# Shaping a helical minibinder against a Paracoccus transcriptional regulator

A protein surface that mixes hydrophobic and charged side chains poses a chemical problem: a binder must cover the nonpolar patches without depriving nearby polar groups of partners. Here that surface is largely helical and belongs to a *Paracoccus* protein annotated as an HTH-type transcriptional regulator MT1864/Rv1816-like C-terminal domain-containing protein.

Target sequence: MASSETVYAQAIRIMTTLVSHPDAPTTAEVARRLGTDESQLTEVFRDDAHLLEAALENALVLLHDQCVTSVVRIDPDDPLAQFVALSDAYIEWANRHPAEFMILGSLPAKRAVASGNLLRYEQSIHALMLRMLKQAQGKGLIEPDADIKLLVTTARSFAYGVAQKMISGNIARWMETDASLDAARRALHLFTRKIMTPTPA

Starting 87-residue minibinder: SLRKEPEEFMREQIKRLRRKFRRIMKILKEQREEAKKKAKKKSDDDDDDDGDDEIEEIDRRYDEWMEFIRPLFRQLYDIMLETLLNG

Predicted complex (target, then binder):
Amino acid sequence: MASSETVYAQAIRIMTTLVSHPDAPTTAEVARRLGTDESQLTEVFRDDAHLLEAALENALVLLHDQCVTSVVRIDPDDPLAQFVALSDAYIEWANRHPAEFMILGSLPAKRAVASGNLLRYEQSIHALMLRMLKQAQGKGLIEPDADIKLLVTTARSFAYGVAQKMISGNIARWMETDASLDAARRALHLFTRKIMTPTPA
Amino acid sequence: SLRKEPEEFMREQIKRLRRKFRRIMKILKEQREEAKKKAKKKSDDDDDDDGDDEIEEIDRRYDEWMEFIRPLFRQLYDIMLETLLNG
């Protein structure tokens, strides 16, 4: 016998799945919004995957530009200030470019590795974080035997969560403020202060 | 027809990248020279030979920083150039 899950139960299950996986744009939808024929658009974007990769690359270029531009203004011997500048750049970028934040946040690791270009973009920002935390460790701001890879992984995960909750309005609700960006920035600063504690004299 | 738009787009992106890179390297070079001026002025006032060591460390620090930054932009440039040449 067909186990017939009710339409009501199926709708709940499907909705739960869709909330977990954001939709990707298609060439058809992009052509419709541009008012162009899809066949003309596929002359320059072979398929949906090619268009998606172009959008992801553009998002990473914007993030890279925001991050590098902010960090280079800081004394290269001050990794704490550099890391604060980097976290400010990230949260400000997410606030200004929420769609780019969303599409990058949904990128599976296998997709990133399969696309050599996306991996190279991502690795540049990752390298900045590794440099800053290793330098901070060498200056005694981080425990000498701390796992820097784990710290970078944790910092990236936390920053993503803060940005997501900022965009969803939950940071503002939890902090009881209408200054959502400022509250999110303060959360990232709190994290930085907790991982970079100066060694007592 | 959209046929020329990918090439025009990539050429403009490459141009913007080069301008940003030049601007960033100029900022770093100016910061290095300003730091060296401060170190030399302090050394002259204190009549202290440590000024030469500090100037050398400033050069080393900024050279290392610029050499870390340069490949980050070279990588982006190479990706954009590959896209332009391969369509």

The binder meets the target through two helices. Each trial alters the parent sequence, meaning the best binder so far, and is compared with it. All structures and outcomes are computational predictions, judged at the interface rather than measured.

## Trial 1. Pro6Ala/Met10His

The predicted effect of Pro6Ala/Met10His, in the binder's first helix, is positive. Pro6 rests on target Val44, whereas Ala6 lies against target Tyr8. Met10 has no persistent partner, but His10 both touches and hydrogen-bonds to that tyrosine. Engaging its ring and polar character together plausibly explains the gain. Both changes enter the parent sequence.

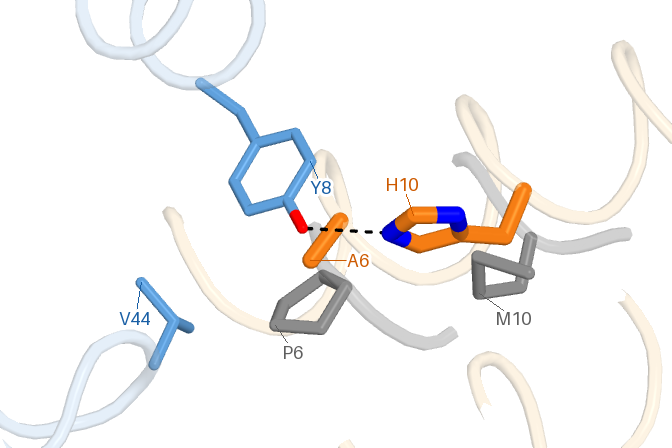
Pro6Ala/Met10His near target Tyr8 and Val44, with old side chains gray, new ones orange and target residues blue. Here and below, any dashes link polar atoms that lie close in one sampled model; the text counts only contacts that most of the models share.

## Trial 2. Glu5Arg/Ala6Val/Gln13Leu/Ile69Thr

This variant scores far below the parent sequence. Arg5 loses the hydrogen bonds that Glu5 makes to the backbone of target Val7 and Tyr8, and Val6 leaves Tyr8 for target Val44 and Phe45. Leu13 settles against target Val61, while Thr69 still reaches target Val72. The weakened hold around Tyr8 is the likeliest cost.

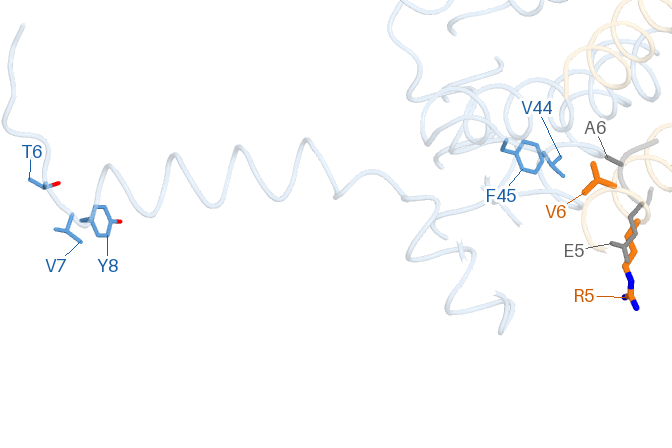
Ala6Val and Glu5Arg beside target Thr6, Val7, Tyr8, Val44 and Phe45.

## Trial 3. Arg3Met/Ala6Gly/Tyr62Leu/Leu76Gln

With these changes the modelled interface deteriorates sharply. Met3 lacks Arg3's hydrogen bond to the target Glu43 backbone, Gly6 only grazes target Tyr8, and Leu62 stays on target Pro76. In the second helix, Leu76 lies against target His64 and Tyr121; Gln76 gives up the histidine and hydrogen-bonds to target Asp65. That bond may poorly repay the lost nonpolar contact.

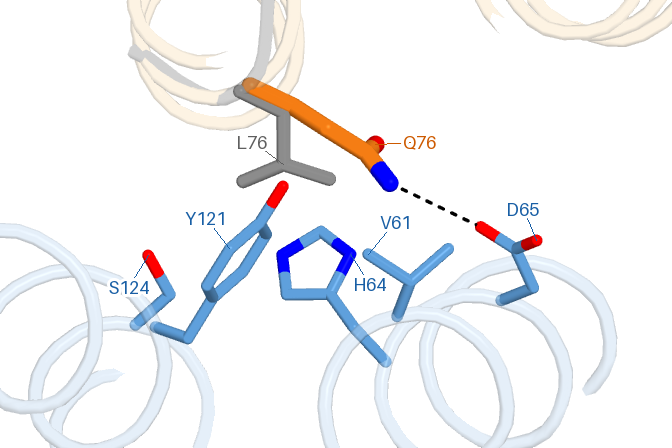
Leu76Gln among target Val61, His64, Asp65, Tyr121 and Ser124.

## Trial 4. Glu5Gln/Gln13Arg/Arg61Thr/Trp65Phe

The variant carrying these changes ranks higher. Gln13 scarcely reaches the target, whereas Arg13 forms a salt bridge with target Glu57 and leans on target Val61, suiting its charged tip and aliphatic stem. Gln5 preserves the backbone hydrogen bonds, and Thr61 remains against target Pro76 and Asp77. Phe65 loses tryptophan's hydrogen bond to the target Val72 backbone but fills the same pocket, lined by Val71, Val72, Pro76, Gln82, Leu128 and Arg131. The salt bridge is an attractive explanation, though not an isolated one. All four changes are carried forward.

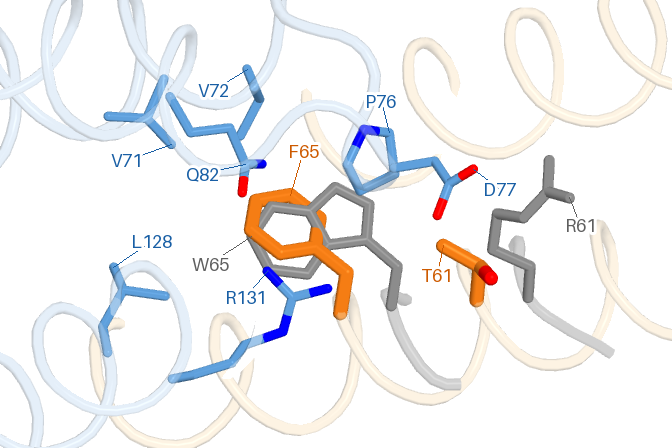
Trp65Phe and Arg61Thr with target Val71, Val72, Pro76, Asp77, Gln82, Leu128 and Arg131.

## Trial 5. Gln5Glu/Leu17Phe

The predicted effect is neutral, and the parent sequence stands. Glu5, like Gln5, accepts backbone hydrogen bonds from target Val7 and Tyr8, so the shared length and oxygen acceptor seem to matter more than charge. Phe17 reaches target His64 no better than leucine does.

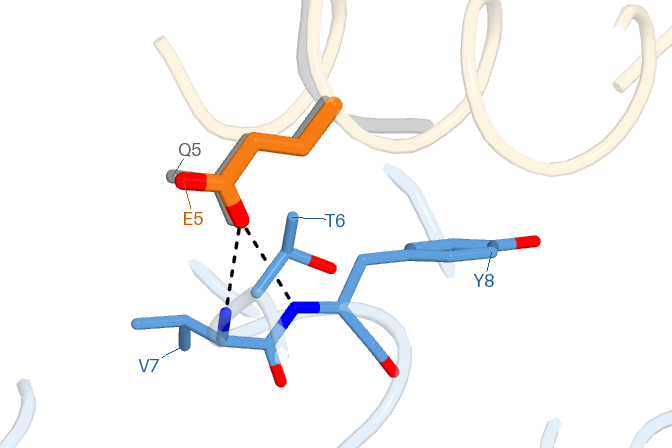
Gln5Glu beside target Thr6, Val7 and Tyr8.

## Trial 6. Arg13Phe/Ile24Gln/Asn86Arg

This combination is expected to hurt considerably. Phe13 keeps contact with target Val61 but cannot pair with Glu57. Ile24 spans target Val68 and Val72, while polar Gln24 reaches only the latter. Position 86 also loses a backbone hydrogen bond to target Arg46. Any of these losses could contribute.

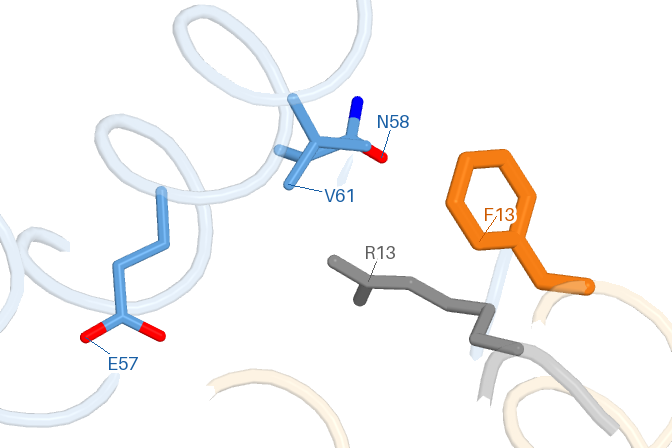
Arg13Phe near target Glu57, Asn58 and Val61.

## Trial 7. Arg3Leu/Pro71Lys/Glu82Ser

This variant scores level with the parent sequence and is not adopted. Leu3 turns a glancing contact with target Val44 into a closer one. Lys71 loses proline's faint contact with target Ser124, and Ser82 drops the hydrogen bond to target Asn117. These positions appear peripheral, although small effects could cancel.

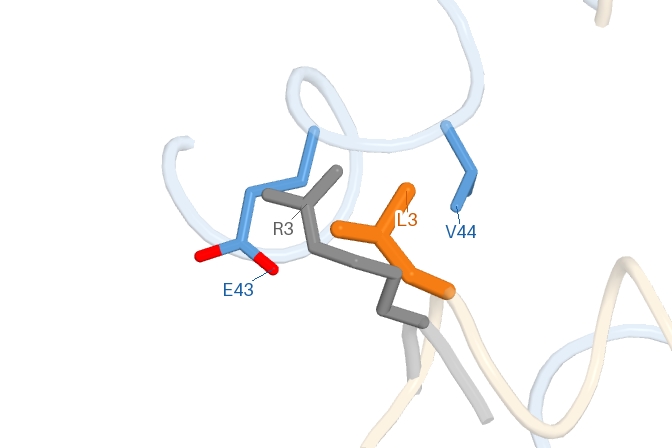
Arg3Leu beside target Glu43 and Val44.

## Trial 8. Arg3Leu/Phe65Thr/Phe73Leu/Leu76Trp

Here the predicted effect is strongly negative. Thr65 hydrogen-bonds to target Arg131 and touches Pro76 but vacates most of the pocket. Leu73 withdraws from target Val68 and nearly from His64. Trp76 keeps leucine's neighbors and adds hydrogen bonds to target His64 and Ser124. Since Leu3, again on target Val44, is tolerated in trial 7, the fault probably lies in the second helix, where new polar bonds may not compensate for lost aromatic surface.

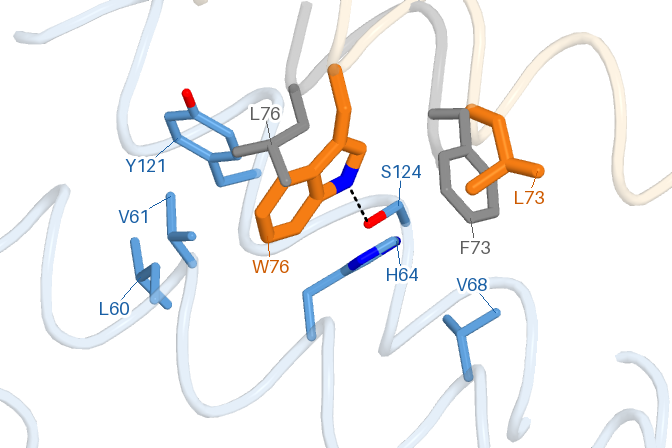
Leu76Trp and Phe73Leu among target Leu60, Val61, His64, Val68, Tyr121 and Ser124.

## Trial 9. Arg3Glu/Leu17Asp/Tyr62Asn

The variant ranks far lower, with no reliable placement on the target. Asn62 removes the ring that covers target Pro76. Glu3 and Asp17 put negative charge at marginal contacts, near target Glu43 and His64 respectively. Repulsion from an acid-rich surface is conceivable, but no dependable contacts remain to support the idea.

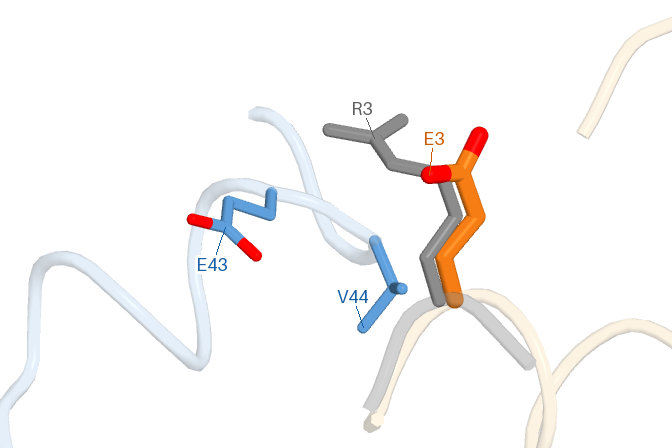
Arg3Glu near target Glu43 and Val44.

## Trial 10. Lys20Leu/Gln31Met/Leu72Glu

The modelled interface improves with these changes. Met31 replaces glutamine's hydrogen bond to the target Val72 backbone with side-chain packing against Arg73 and Ile74. Leu20 still touches target Asp65 but forfeits lysine's salt bridge. Glu72 exchanges contact with target Tyr121, Ser124 and Ile125 for a hydrogen bond to Ser124. Flexible methionine may suit the edge of the site, but the contacts do not clearly explain the net gain. All three changes join the parent sequence.

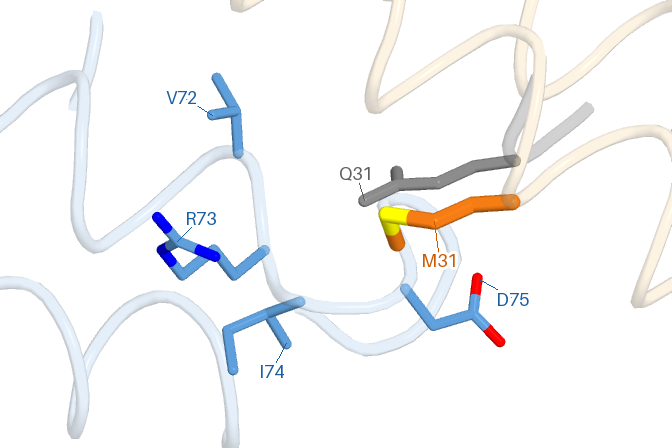
Gln31Met beside target Val72, Arg73, Ile74 and Asp75.

## Trial 11. Leu2Asp/Gln5Phe/His10Phe/Arg13Tyr

This set scores far below the parent sequence, and its position on the target becomes uncertain. Asp2 puts a charge where leucine sits among target Val7, Gln40, Leu41 and Val44. Phe5 and Phe10 lack the groups that hydrogen-bond around target Tyr8, and Tyr13 cannot form the salt bridge to target Glu57. The first helix probably loses several anchors at once.

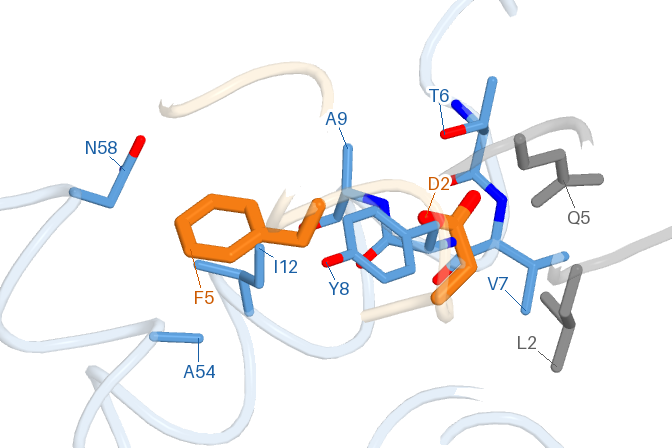
Leu2Asp and Gln5Phe, laid onto the earlier design's pose, with target Thr6, Val7, Tyr8, Ala9, Ile12, Ala54 and Asn58.

## Trial 12. Phe9Trp/Met31Ile/Glu64Asp/Phe65Trp

The predicted effect is negative. Trp9 keeps phenylalanine's contacts with target Tyr8, Ala9 and Ile12 and adds Asn58, but neighboring His10 lies less closely against Tyr8. Ile31 loses target Ile74, Trp65 trades target Val72 for Val71, and Asp64 remains marginal near target Arg131. Larger rings offer no evident advantage in this combination.

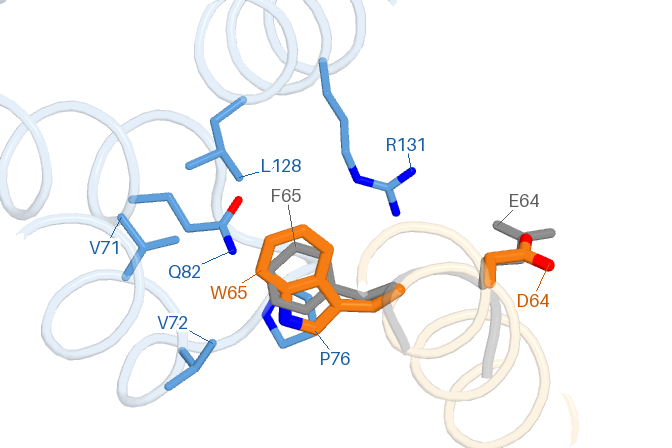
Phe65Trp and Glu64Asp with target Val71, Val72, Pro76, Gln82, Leu128 and Arg131.

## Trial 13. Leu2Ile/Ile24Leu/Asp49Ala

The ranking is essentially unchanged, so the parent sequence is retained. Ile2 occupies much the same patch as leucine, around target Leu41 and Val44, and Leu24 still spans target Val68 and Val72. Position 49 has no lasting target contact in either form. Both nonpolar sites seem indifferent to the exact branching.

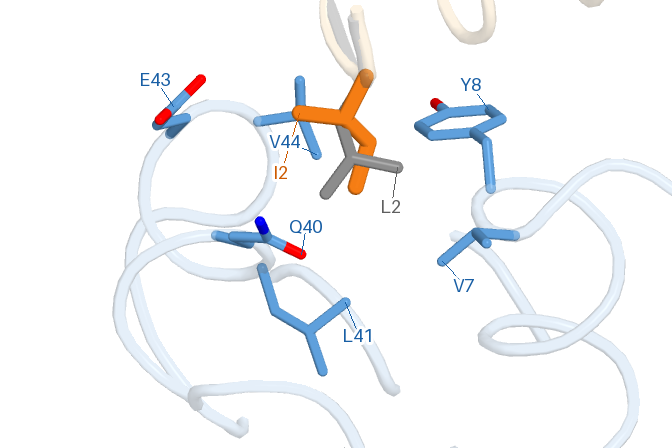
Leu2Ile among target Val7, Tyr8, Gln40, Leu41, Glu43 and Val44.

## Trial 14. Phe9Leu/Tyr62His/Phe65Gln

These changes are expected to hurt badly, and no trustworthy binding arrangement emerges. In the parent sequence, Phe9 covers target Tyr8 and Ile12, while Tyr62 and Phe65 both meet target Pro76. Smaller or more polar replacements plausibly weaken both ends of the interface together.

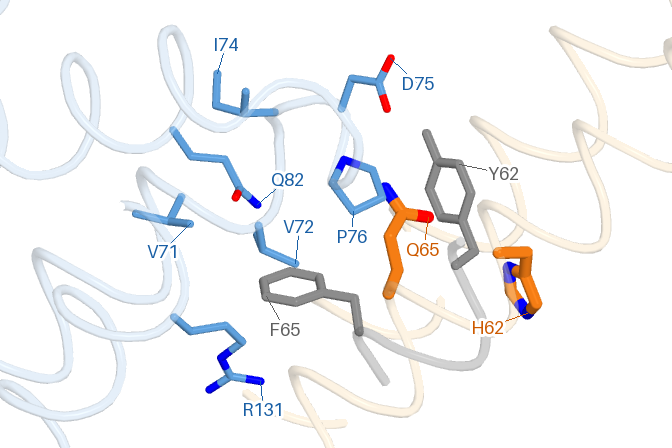
Phe65Gln and Tyr62His near target Val71, Val72, Ile74, Asp75, Pro76, Gln82 and Arg131.

## Trial 15. Gln5Glu/Phe65Pro/Ile69Phe

This variant ranks lower. Glu5 keeps its usual hydrogen bonds and is an unlikely cause. Pro65 retains only target Pro76 from the pocket and may strain its helix. Phe69 reaches target Val68 and Leu128, where isoleucine merely brushes Val72, perhaps partly replacing the missing ring.

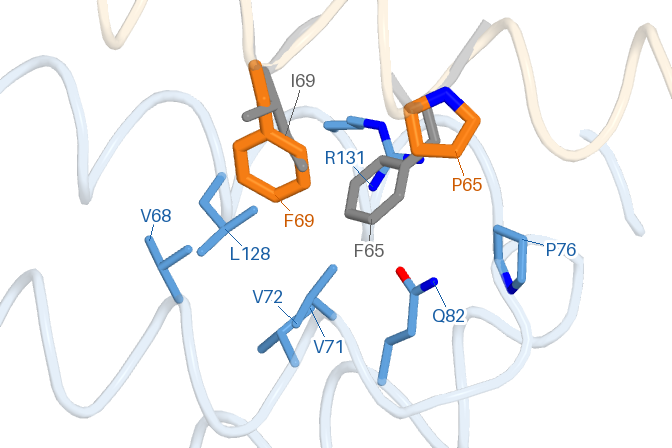
Phe65Pro and Ile69Phe with target Val68, Val71, Val72, Pro76, Gln82, Leu128 and Arg131.

## Trial 16. Ile24Tyr/Tyr62Phe/Thr83Arg

The modelled interface holds steady, and the changes are not kept. Tyr24 covers the same target valines as isoleucine and hydrogen-bonds to target Thr69. Phe62 keeps target Pro76 and adds Asp75, suggesting that tyrosine's hydroxyl is dispensable. Previously marginal position 83 gains salt bridges to target Glu53 and Glu57. The contacts do not explain why these additions yield no gain.

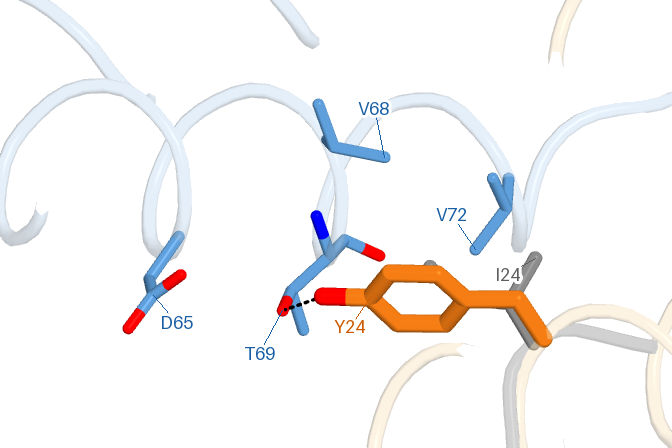
Ile24Tyr beside target Asp65, Val68, Thr69 and Val72.

## Trial 17. Gln5His/Arg13Gly/Leu28Gly/Ile69Asn

The variant scores far below the parent sequence and cannot be placed with confidence. Gly13 removes the side chain that pairs with target Glu57, and Gly28 the one resting on target Val72; both may also loosen the helix. His5 alters the partner of the target's Val7 and Tyr8 backbone, and Asn69 brings polarity near target Val72.

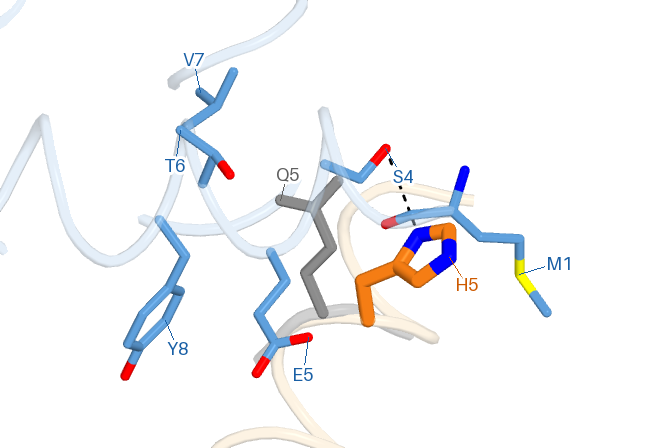
Gln5His near target Met1, Ser4, Glu5, Thr6, Val7 and Tyr8.

## What the target asks of a binder

The best design comes from trial 10 and combines the changes of trials 1, 4 and 10. It ranks far above the start, with a confidently predicted interface.

Final sequence: SLRKQAEEFHRERIKRLRRLFRRIMKILKEMREEAKKKAKKKSDDDDDDDGDDEIEEIDRTYDEFMEFIRPEFRQLYDIMLETLLNG

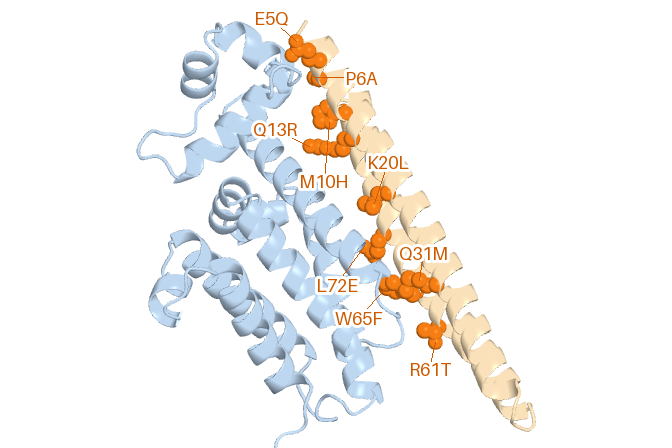
The final complex, with the target pale blue, the binder pale orange and side chains that differ from the start as orange spheres.

Because every trial combines changes, individual preferences remain inferences. In the binder's first helix, the predictions favor leucine or isoleucine at position 2 and glutamine or glutamate at position 5 for the target's backbone. Ala6, Phe9 and His10 gather around target Tyr8, and Arg13 complements target Glu57. Positions 24 and 28 suit largely nonpolar side chains over target Val72, with Met31 just beyond.

In the second helix, they favor tyrosine or phenylalanine at position 62 against target Pro76, and phenylalanine at position 65 in the adjoining pocket. Binder Phe68, Phe73, Leu76, Ile79 and Met80 extend the nonpolar face, while Glu72 hydrogen-bonds to target Ser124.

The predictions argue against small or polar replacements for these aromatic residues, glycine at contact positions, and loss of the polar anchors at positions 5 and 13. Extra hydrogen bonds or salt bridges do not by themselves ensure a better modelled interface, least of all when the design gives up nonpolar coverage in its central pocket.